Scientist: The target is a tyrosine specific protein phosphatases domain-containing protein from Alphaproteobacteria.

Target sequence: MKIHNTPLNSALKVIKKEQIKRIISIYSPNNSFPLFPEVKATNILRLCFNDIDHSRDNLKPVSQRDIRKILKFAMGSHQNTDILIHCYAGVSRSIAISIIIYFMHNRNIRPSDLYSLIMKKAPFANPNKLVLKQAGRVLKEEQFFQELVKNFTQKKRTFGSVAFYLNF

Starting binder: MSRKVRRFIRRLRRLARRDGISEAHVQDFLLEVSGSLEQVNFSPNAKFRHFKSLVRPIKEFRKR

Modelled complex:
Amino acid sequence: MKIHNTPLNSALKVIKKEQIKRIISIYSPNNSFPLFPEVKATNILRLCFNDIDHSRDNLKPVSQRDIRKILKFAMGSHQNTDILIHCYAGVSRSIAISIIIYFMHNRNIRPSDLYSLIMKKAPFANPNKLVLKQAGRVLKEEQFFQELVKNFTQKKRTFGSVAFYLNF
Amino acid sequence: MSRKVRRFIRRLRRLARRDGISEAHVQDFLLEVSGSLEQVNFSPNAKFRHFKSLVRPIKEFRKR
């Protein structure tokens, strides 16, 4: 099974090429969301929040409810099928959610090993830290996600983004 | 915020206005890449190419 992570501009091409049936689509409040006409509507989870690490007056942060929606969608009866997660640039929000889903399938992984796995696949990765922190709260794995955030905070990363996938 | 980053953002917004790209797309790009804009090895031309690659398919295919 593969967890695909893409920028918005590659999502449709990857969905068609890999015949992906489950989509998590992340968009911002002031933008319209993308359409995926060949994917059944019940297999698309749409999440609306800005790419921010803390509350700001005019921007919407990720909520614990958003995390619970992700878990319900990804870990249901079809959890062993391919899934695609995208945001705008495929660097921050979508990578954080890809990490959460990978962790749900690999609970024994250490934070440093998960960090290394992500950086090998996506040296541009800058996962949204509030998404990771809220996941830690919802999953009661706060220490794990605090250590993971620490790893991503202290590193130099490349610029740019491309589609990639994680095996589990 | 460095002088190089401020100049990049102004140029990006000017390009977006000229090409009819919404400020919402510019904001999404800037928020997502903001952590990398202050890096020592900042390359404005590479960041412009990245932005253009992200918006061009969206502009062509989102509103059929």

Colleague: Every structure here, and every gain, loss or neutral effect, is computed rather than measured.

Scientist: The first round combines p.Glu32Ser and p.Lys47Asp. Is predicted binding tighter or looser?

Colleague: Much tighter, so this becomes the working design. Glu32 hydrogen-bonds to the target's backbone from Ala89 to Ser92 and pairs with Arg93, but sits near the like-charged Asp51. Serine gives up those bonds and removes the repulsion. Asp47 keeps lysine's contact with the target's Phe159 and adds a salt bridge to Arg157. Better charge matching may explain the gain, though the pose shifts and neither replacement is isolated.

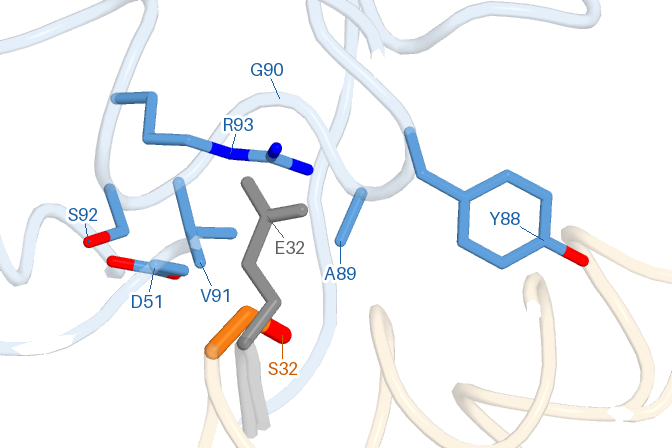
Position 32 with p.Glu32Ser, old side chain gray and new orange, beside target residues in blue, including Asp51 and Arg93. Only one of the repeated predictions is pictured each time, with dashes for its possible hydrogen bonds; the description keeps to bonds found in a majority of the models.

Scientist: Do p.His25Val and p.Leu31Tyr help or harm?

Colleague: They harm predicted binding greatly. In the binder's second helix, His25 rests against the target's Tyr88, and Leu31 against Asp51 and Ile52. The variant has no reliable placement, so its new contacts are unknown.

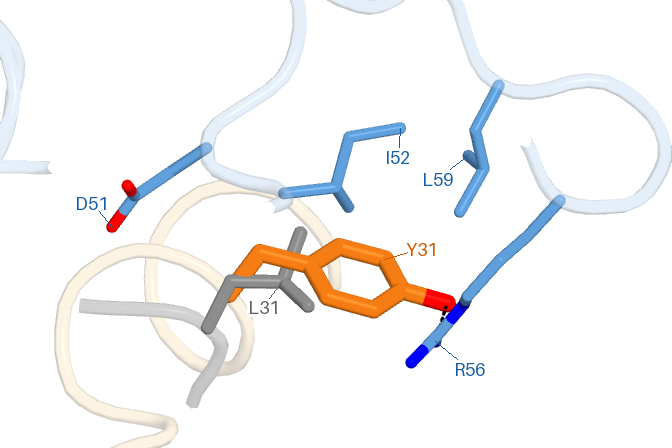
The p.Leu31Tyr replacement near target Asp51 and Ile52.

Scientist: Are p.Leu31Ile and p.Ile58Leu predicted to improve on the working design?

Colleague: No, they are a large step backward, without a dependable pose. Ile58, in the third helix, only grazes the target's Leu8 and Tyr88. Both replacements preserve size and hydrophobicity, so altered branching may matter at either site.

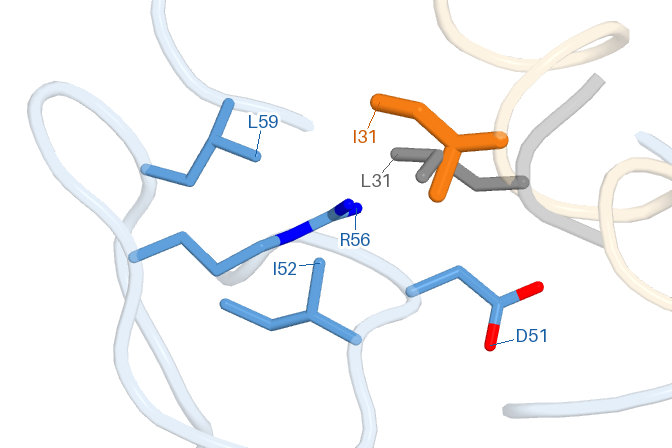
The p.Leu31Ile replacement near target Asp51 and Ile52.

Scientist: Does p.Glu60Lys retain, exceed or fall short of the working design's predicted binding?

Colleague: It falls far short, and its placement is uncertain. Glu60, in the third helix, has no consistent target contact, so contacts don't explain this. The charge reversal might disturb an already lysine- and arginine-rich helix.

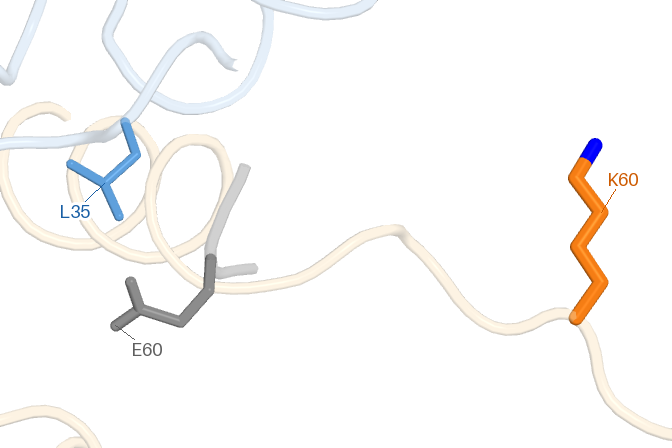
The p.Glu60Lys replacement, overlaid on the earlier pose, near target Leu35.

Scientist: Gain, loss or no change from p.Asp28His with p.Asn41Tyr?

Colleague: A large predicted loss, with no convincing pose. Asp28 hydrogen-bonds to the target's Ser28, touches Tyr88 and forms a salt bridge with Arg93, which histidine cannot reproduce. But the binder's loop residue Asn41, whose backbone bonds to the target's Arg157, changes too and may contribute.

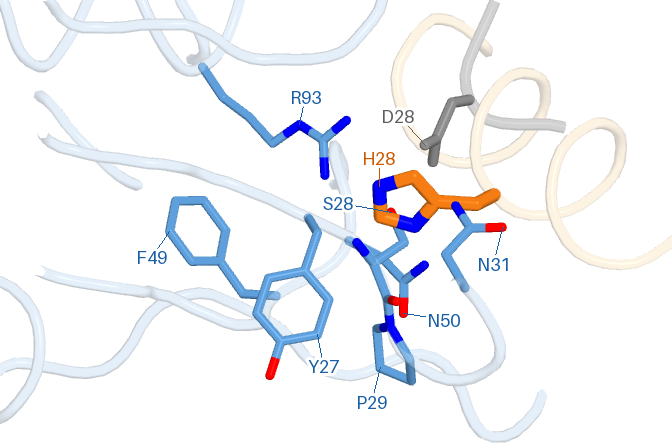
The p.Asp28His replacement, overlaid on the earlier pose, near target Ser28 and Arg93.

Scientist: Is modelled binding tighter or looser with p.His25Trp and p.Ile58Leu?

Colleague: Far looser, and the binder cannot be placed reliably. Both original residues touch the target's Tyr88. Tryptophan may crowd that spot, but p.Ile58Leu recurs from another losing pair and is equally suspect.

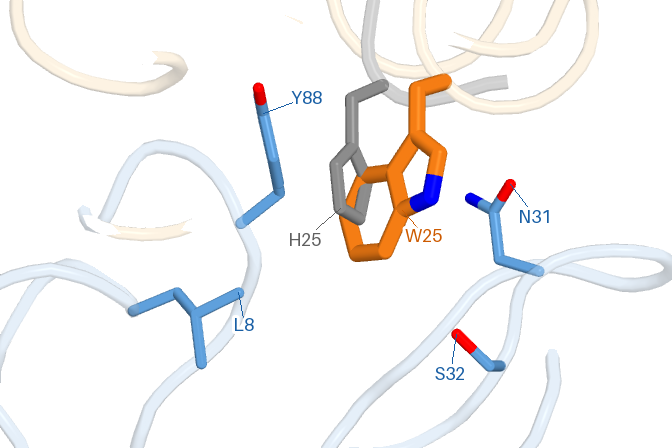
The p.His25Trp replacement near target Asn31 and Tyr88.

Scientist: Does p.His25Gln with p.Ser43Pro help or harm?

Colleague: It harms predicted binding badly, leaving the pose unresolved. Glutamine removes the ring lying against the target's Tyr88, while proline restricts the binder's loop where Ser43 meets the target's Phe159. Either could be responsible.

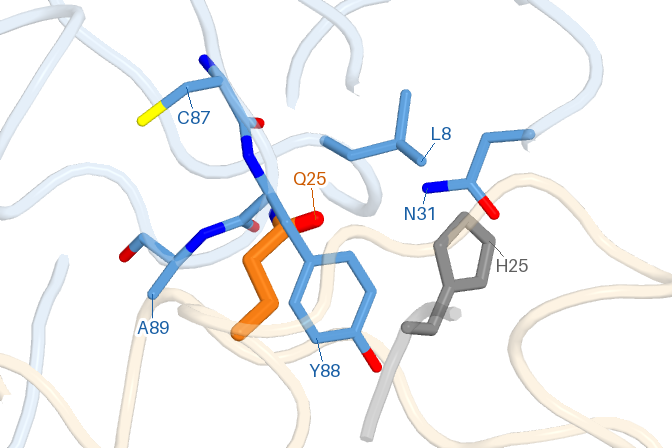
The p.His25Gln replacement, overlaid on the earlier pose, near target Tyr88.

Scientist: Is p.Arg56Asn with p.Phe61Leu an improvement?

Colleague: No, a major predicted setback, with no trustworthy pose. The binder's Arg56 has no lasting target contact, while Phe61 leans on the target's Leu12. Leucine may reach less well, or asparagine may weaken the third helix.

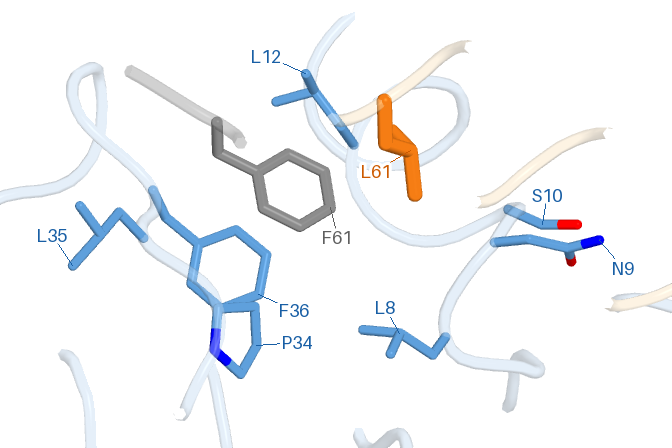
The p.Phe61Leu replacement, overlaid on the earlier pose, near target Leu12 and Pro34.

Scientist: Does p.Asp19Asn retain, exceed or fall short of the working design's binding?

Colleague: It exceeds it in the prediction and is carried forward. Neither side chain at this first-helix position steadily contacts the target. Elsewhere, the target's Arg56 trades a salt bridge with the binder's Glu38 for a hydrogen bond to Gly35's backbone. The contacts offer no clear explanation.

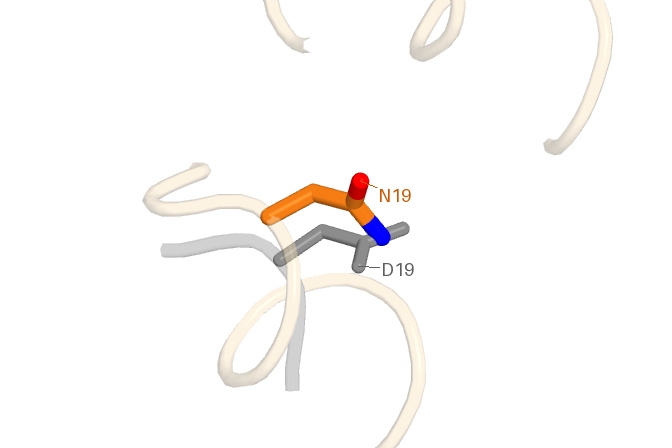
The p.Asp19Asn replacement, with no target residue close enough to draw.

Scientist: Gain, loss or no change from p.Ser43Asp with p.Pro57Phe?

Colleague: A predicted gain, and both join the working design. Asp43 touches the target's Phe159, as serine does. Pro57 has no stable contact, whereas phenylalanine lies against the target's Leu8 and Asn9, and removing proline may also steady the third helix. The pose shifts, adding hydrogen bonds from His25 to the target's Tyr88 and from Ser32 to its Asp51, while a few other contacts go. The credit belongs to the pair.

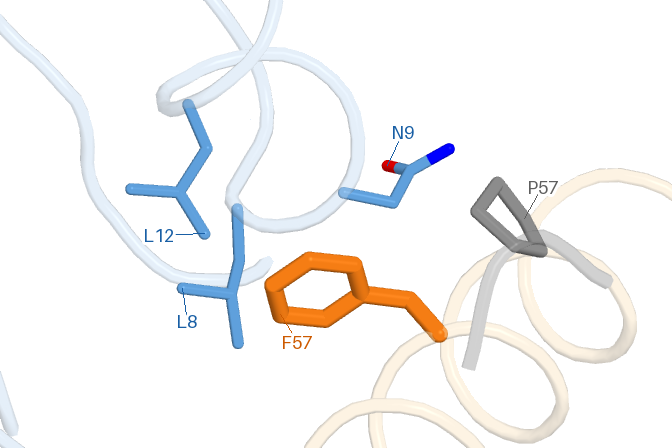
The p.Pro57Phe replacement near target Leu8, Asn9 and Leu12.

Scientist: Do p.Leu31Phe and p.Phe51Tyr tighten or loosen predicted binding?

Colleague: They loosen it greatly, and no credible pose emerges. A ring at 31 may fit poorly against the target's Asp51 and Ile52. The binder's Phe51 only brushes the target's Tyr88, but an added hydroxyl could disturb the binder's own packing.

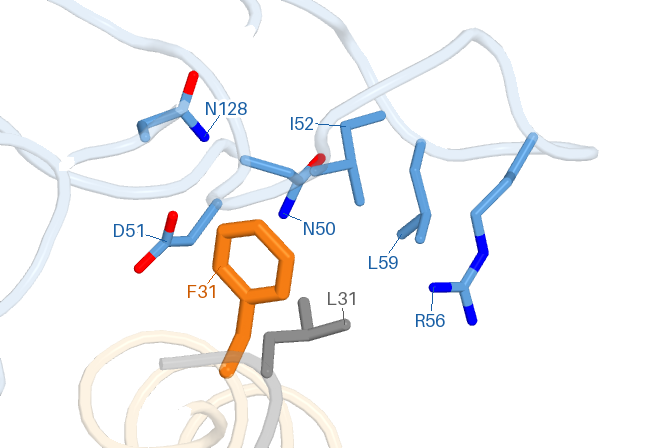
The p.Leu31Phe replacement, overlaid on the earlier pose, near target Asp51 and Ile52.

Scientist: Does p.Ala46Ile help or harm?

Colleague: It harms predicted binding. Alanine, in the third helix, hardly reaches the target's Phe159, and isoleucine packs against it. However, the binder's Asp43 loses Phe159, and Asp47 and His50 lose the target's Gly160. The extra bulk seems to displace its neighbours' contacts.

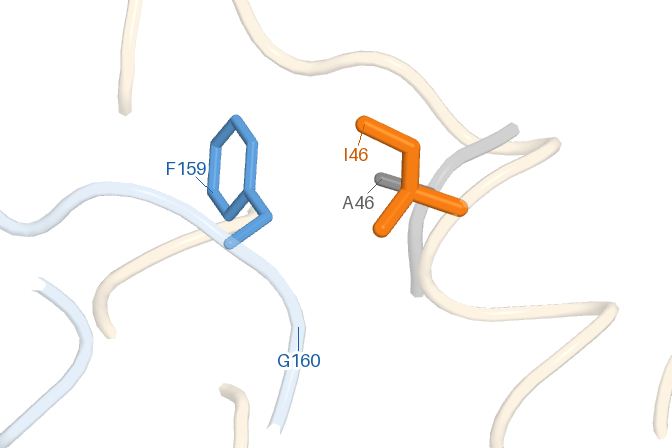
The p.Ala46Ile replacement near target Phe159 and Gly160.

Scientist: Is p.Leu31Phe with p.Phe57Gln predicted to be an improvement?

Colleague: No, it is far worse, with no settled placement. Glutamine removes the ring covering the target's Leu8 and Asn9, and phenylalanine again adds bulk beside its Ile52. The two effects cannot be separated.

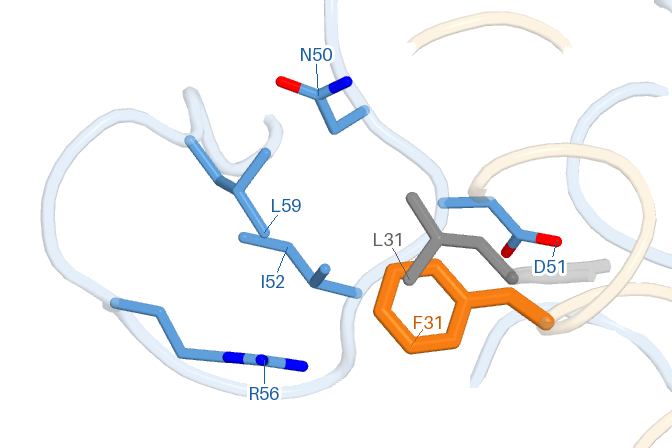
The p.Leu31Phe replacement near target Asp51 and Ile52.

Scientist: Do p.Asp28Gly and p.Ser32Arg retain, exceed or fall short of the current predicted binding?

Colleague: They fall far short, without a reliable pose. Glycine cannot make Asp28's bonds to the target's Ser28, Asn31 and Arg93, and tends to loosen helices. Arginine replaces the small serine bonded to the target's Asp51. Its charge might suit that aspartate, but it brings bulk and positive charge near Arg93.

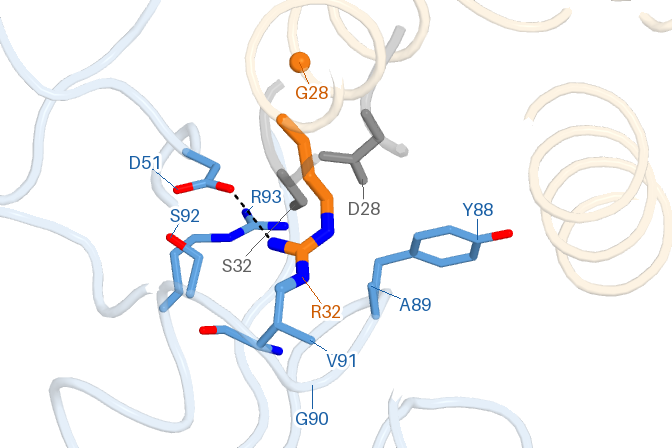
The p.Ser32Arg and p.Asp28Gly replacements near target Asp51, Tyr88 and Arg93.

Scientist: Gain, loss or no change from p.Phe61Leu alone?

Colleague: A large predicted loss. In the current pose Phe61 rests on the target's Pro34, whereas leucine merely skims its Leu12. The binder's Ala24 also loses the target's Asn31. The aromatic ring's reach apparently matters, which could also account for the earlier result with p.Arg56Asn.

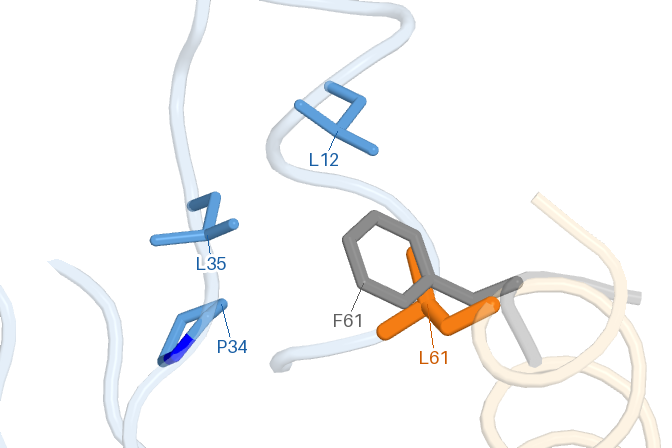
The p.Phe61Leu replacement near target Leu12, Pro34 and Leu35.

Scientist: Is computed binding tighter or looser with p.Phe57Glu?

Colleague: Much looser. Glutamate still touches the target's Leu8 and Asn9, and the binder's Ser53 gains a hydrogen bond to Asn9, but Ala24 and His25 lose contacts with the target's Asn31. A charged group probably suits the surface around Leu8 less well than a hydrophobic ring does.

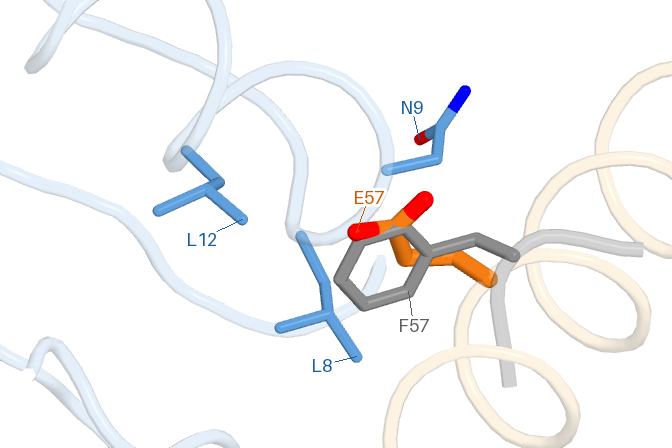
The p.Phe57Glu replacement near target Leu8, Asn9 and Leu12.

Scientist: Does p.Ser32His help or harm?

Colleague: It harms predicted binding severely, leaving the placement in doubt. Serine hydrogen-bonds to the target's Asp51, and histidine may be too big there. The variants with glutamate or arginine here also fit a preference for something small, though each differs elsewhere too.

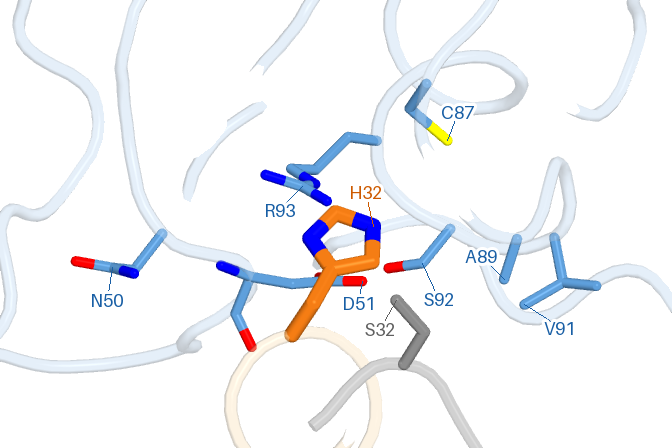
The p.Ser32His replacement, overlaid on the earlier pose, near target Asp51, Val91 and Arg93.

Scientist: Is p.Leu31Gln an improvement on the working design?

Colleague: No, it is predicted to be roughly equal, so leucine stays. Glutamine keeps the contact with the target's Asp51 and drops Ile52. Hydrophobicity therefore seems dispensable here. Shape may matter more, though the aromatic and isoleucine variants all carry a second replacement.

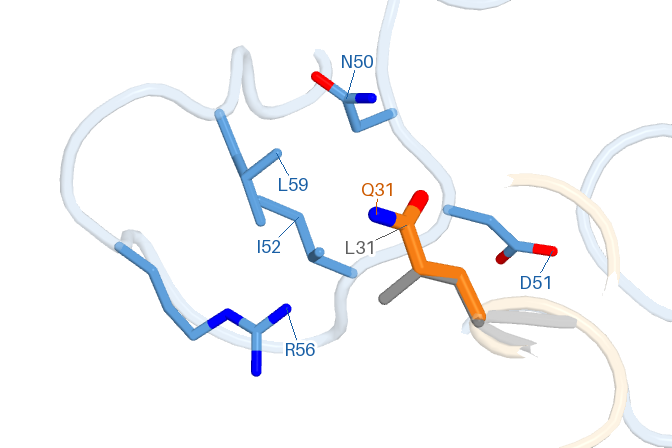
The p.Leu31Gln replacement near target Asp51 and Ile52.

Scientist: Which design is best overall?

Colleague: The one carrying p.Asp19Asn, p.Glu32Ser, p.Ser43Asp, p.Lys47Asp and p.Pro57Phe. Its predicted binding is far better than the start's, and its interface is modelled with confidence.

Final binder: MSRKVRRFIRRLRRLARRNGISEAHVQDFLLSVSGSLEQVNFDPNADFRHFKSLVRFIKEFRKR

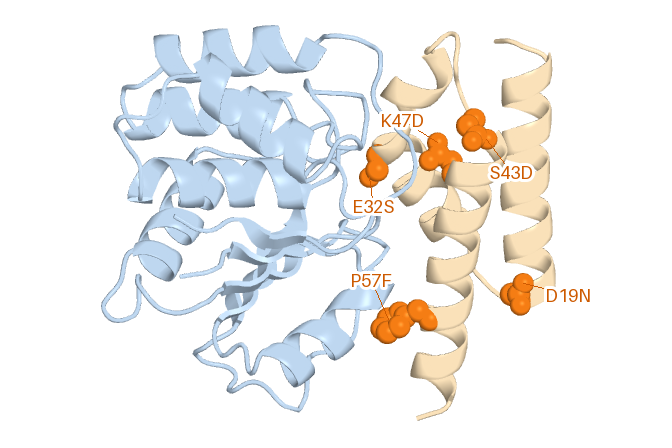
The whole final complex, target pale blue and binder pale orange, with side chains that differ from the start as orange spheres.

Scientist: What does this target want from a binder?

Colleague: In the second helix, the predictions favor a small polar residue at 32, bonding to the target's Asp51. They support keeping Asp28 against its Ser28, Asn31 and Arg93, and His25 against its Asn31 and Tyr88, though neither is changed alone. Position 31 accepts leucine or glutamine.

In the third helix, they favor aromatic rings at 57 and 61, covering the target's Leu8, Asn9 and Pro34. The binder's Phe29, Leu54 and Ile58 help surround the target's Tyr88. Around the target's Phe159 and Gly160, the best model uses the binder's loop, including Asp43, along with Asp47 and His50, and keeps a small alanine at 46.

The predictions argue against bulk at 32 or 46, negative charge at 57, shrinking 61 and, less certainly, rings at 31. They also favor Asn19 over aspartate and Glu60 over lysine, so even positions without steady target contacts deserve care.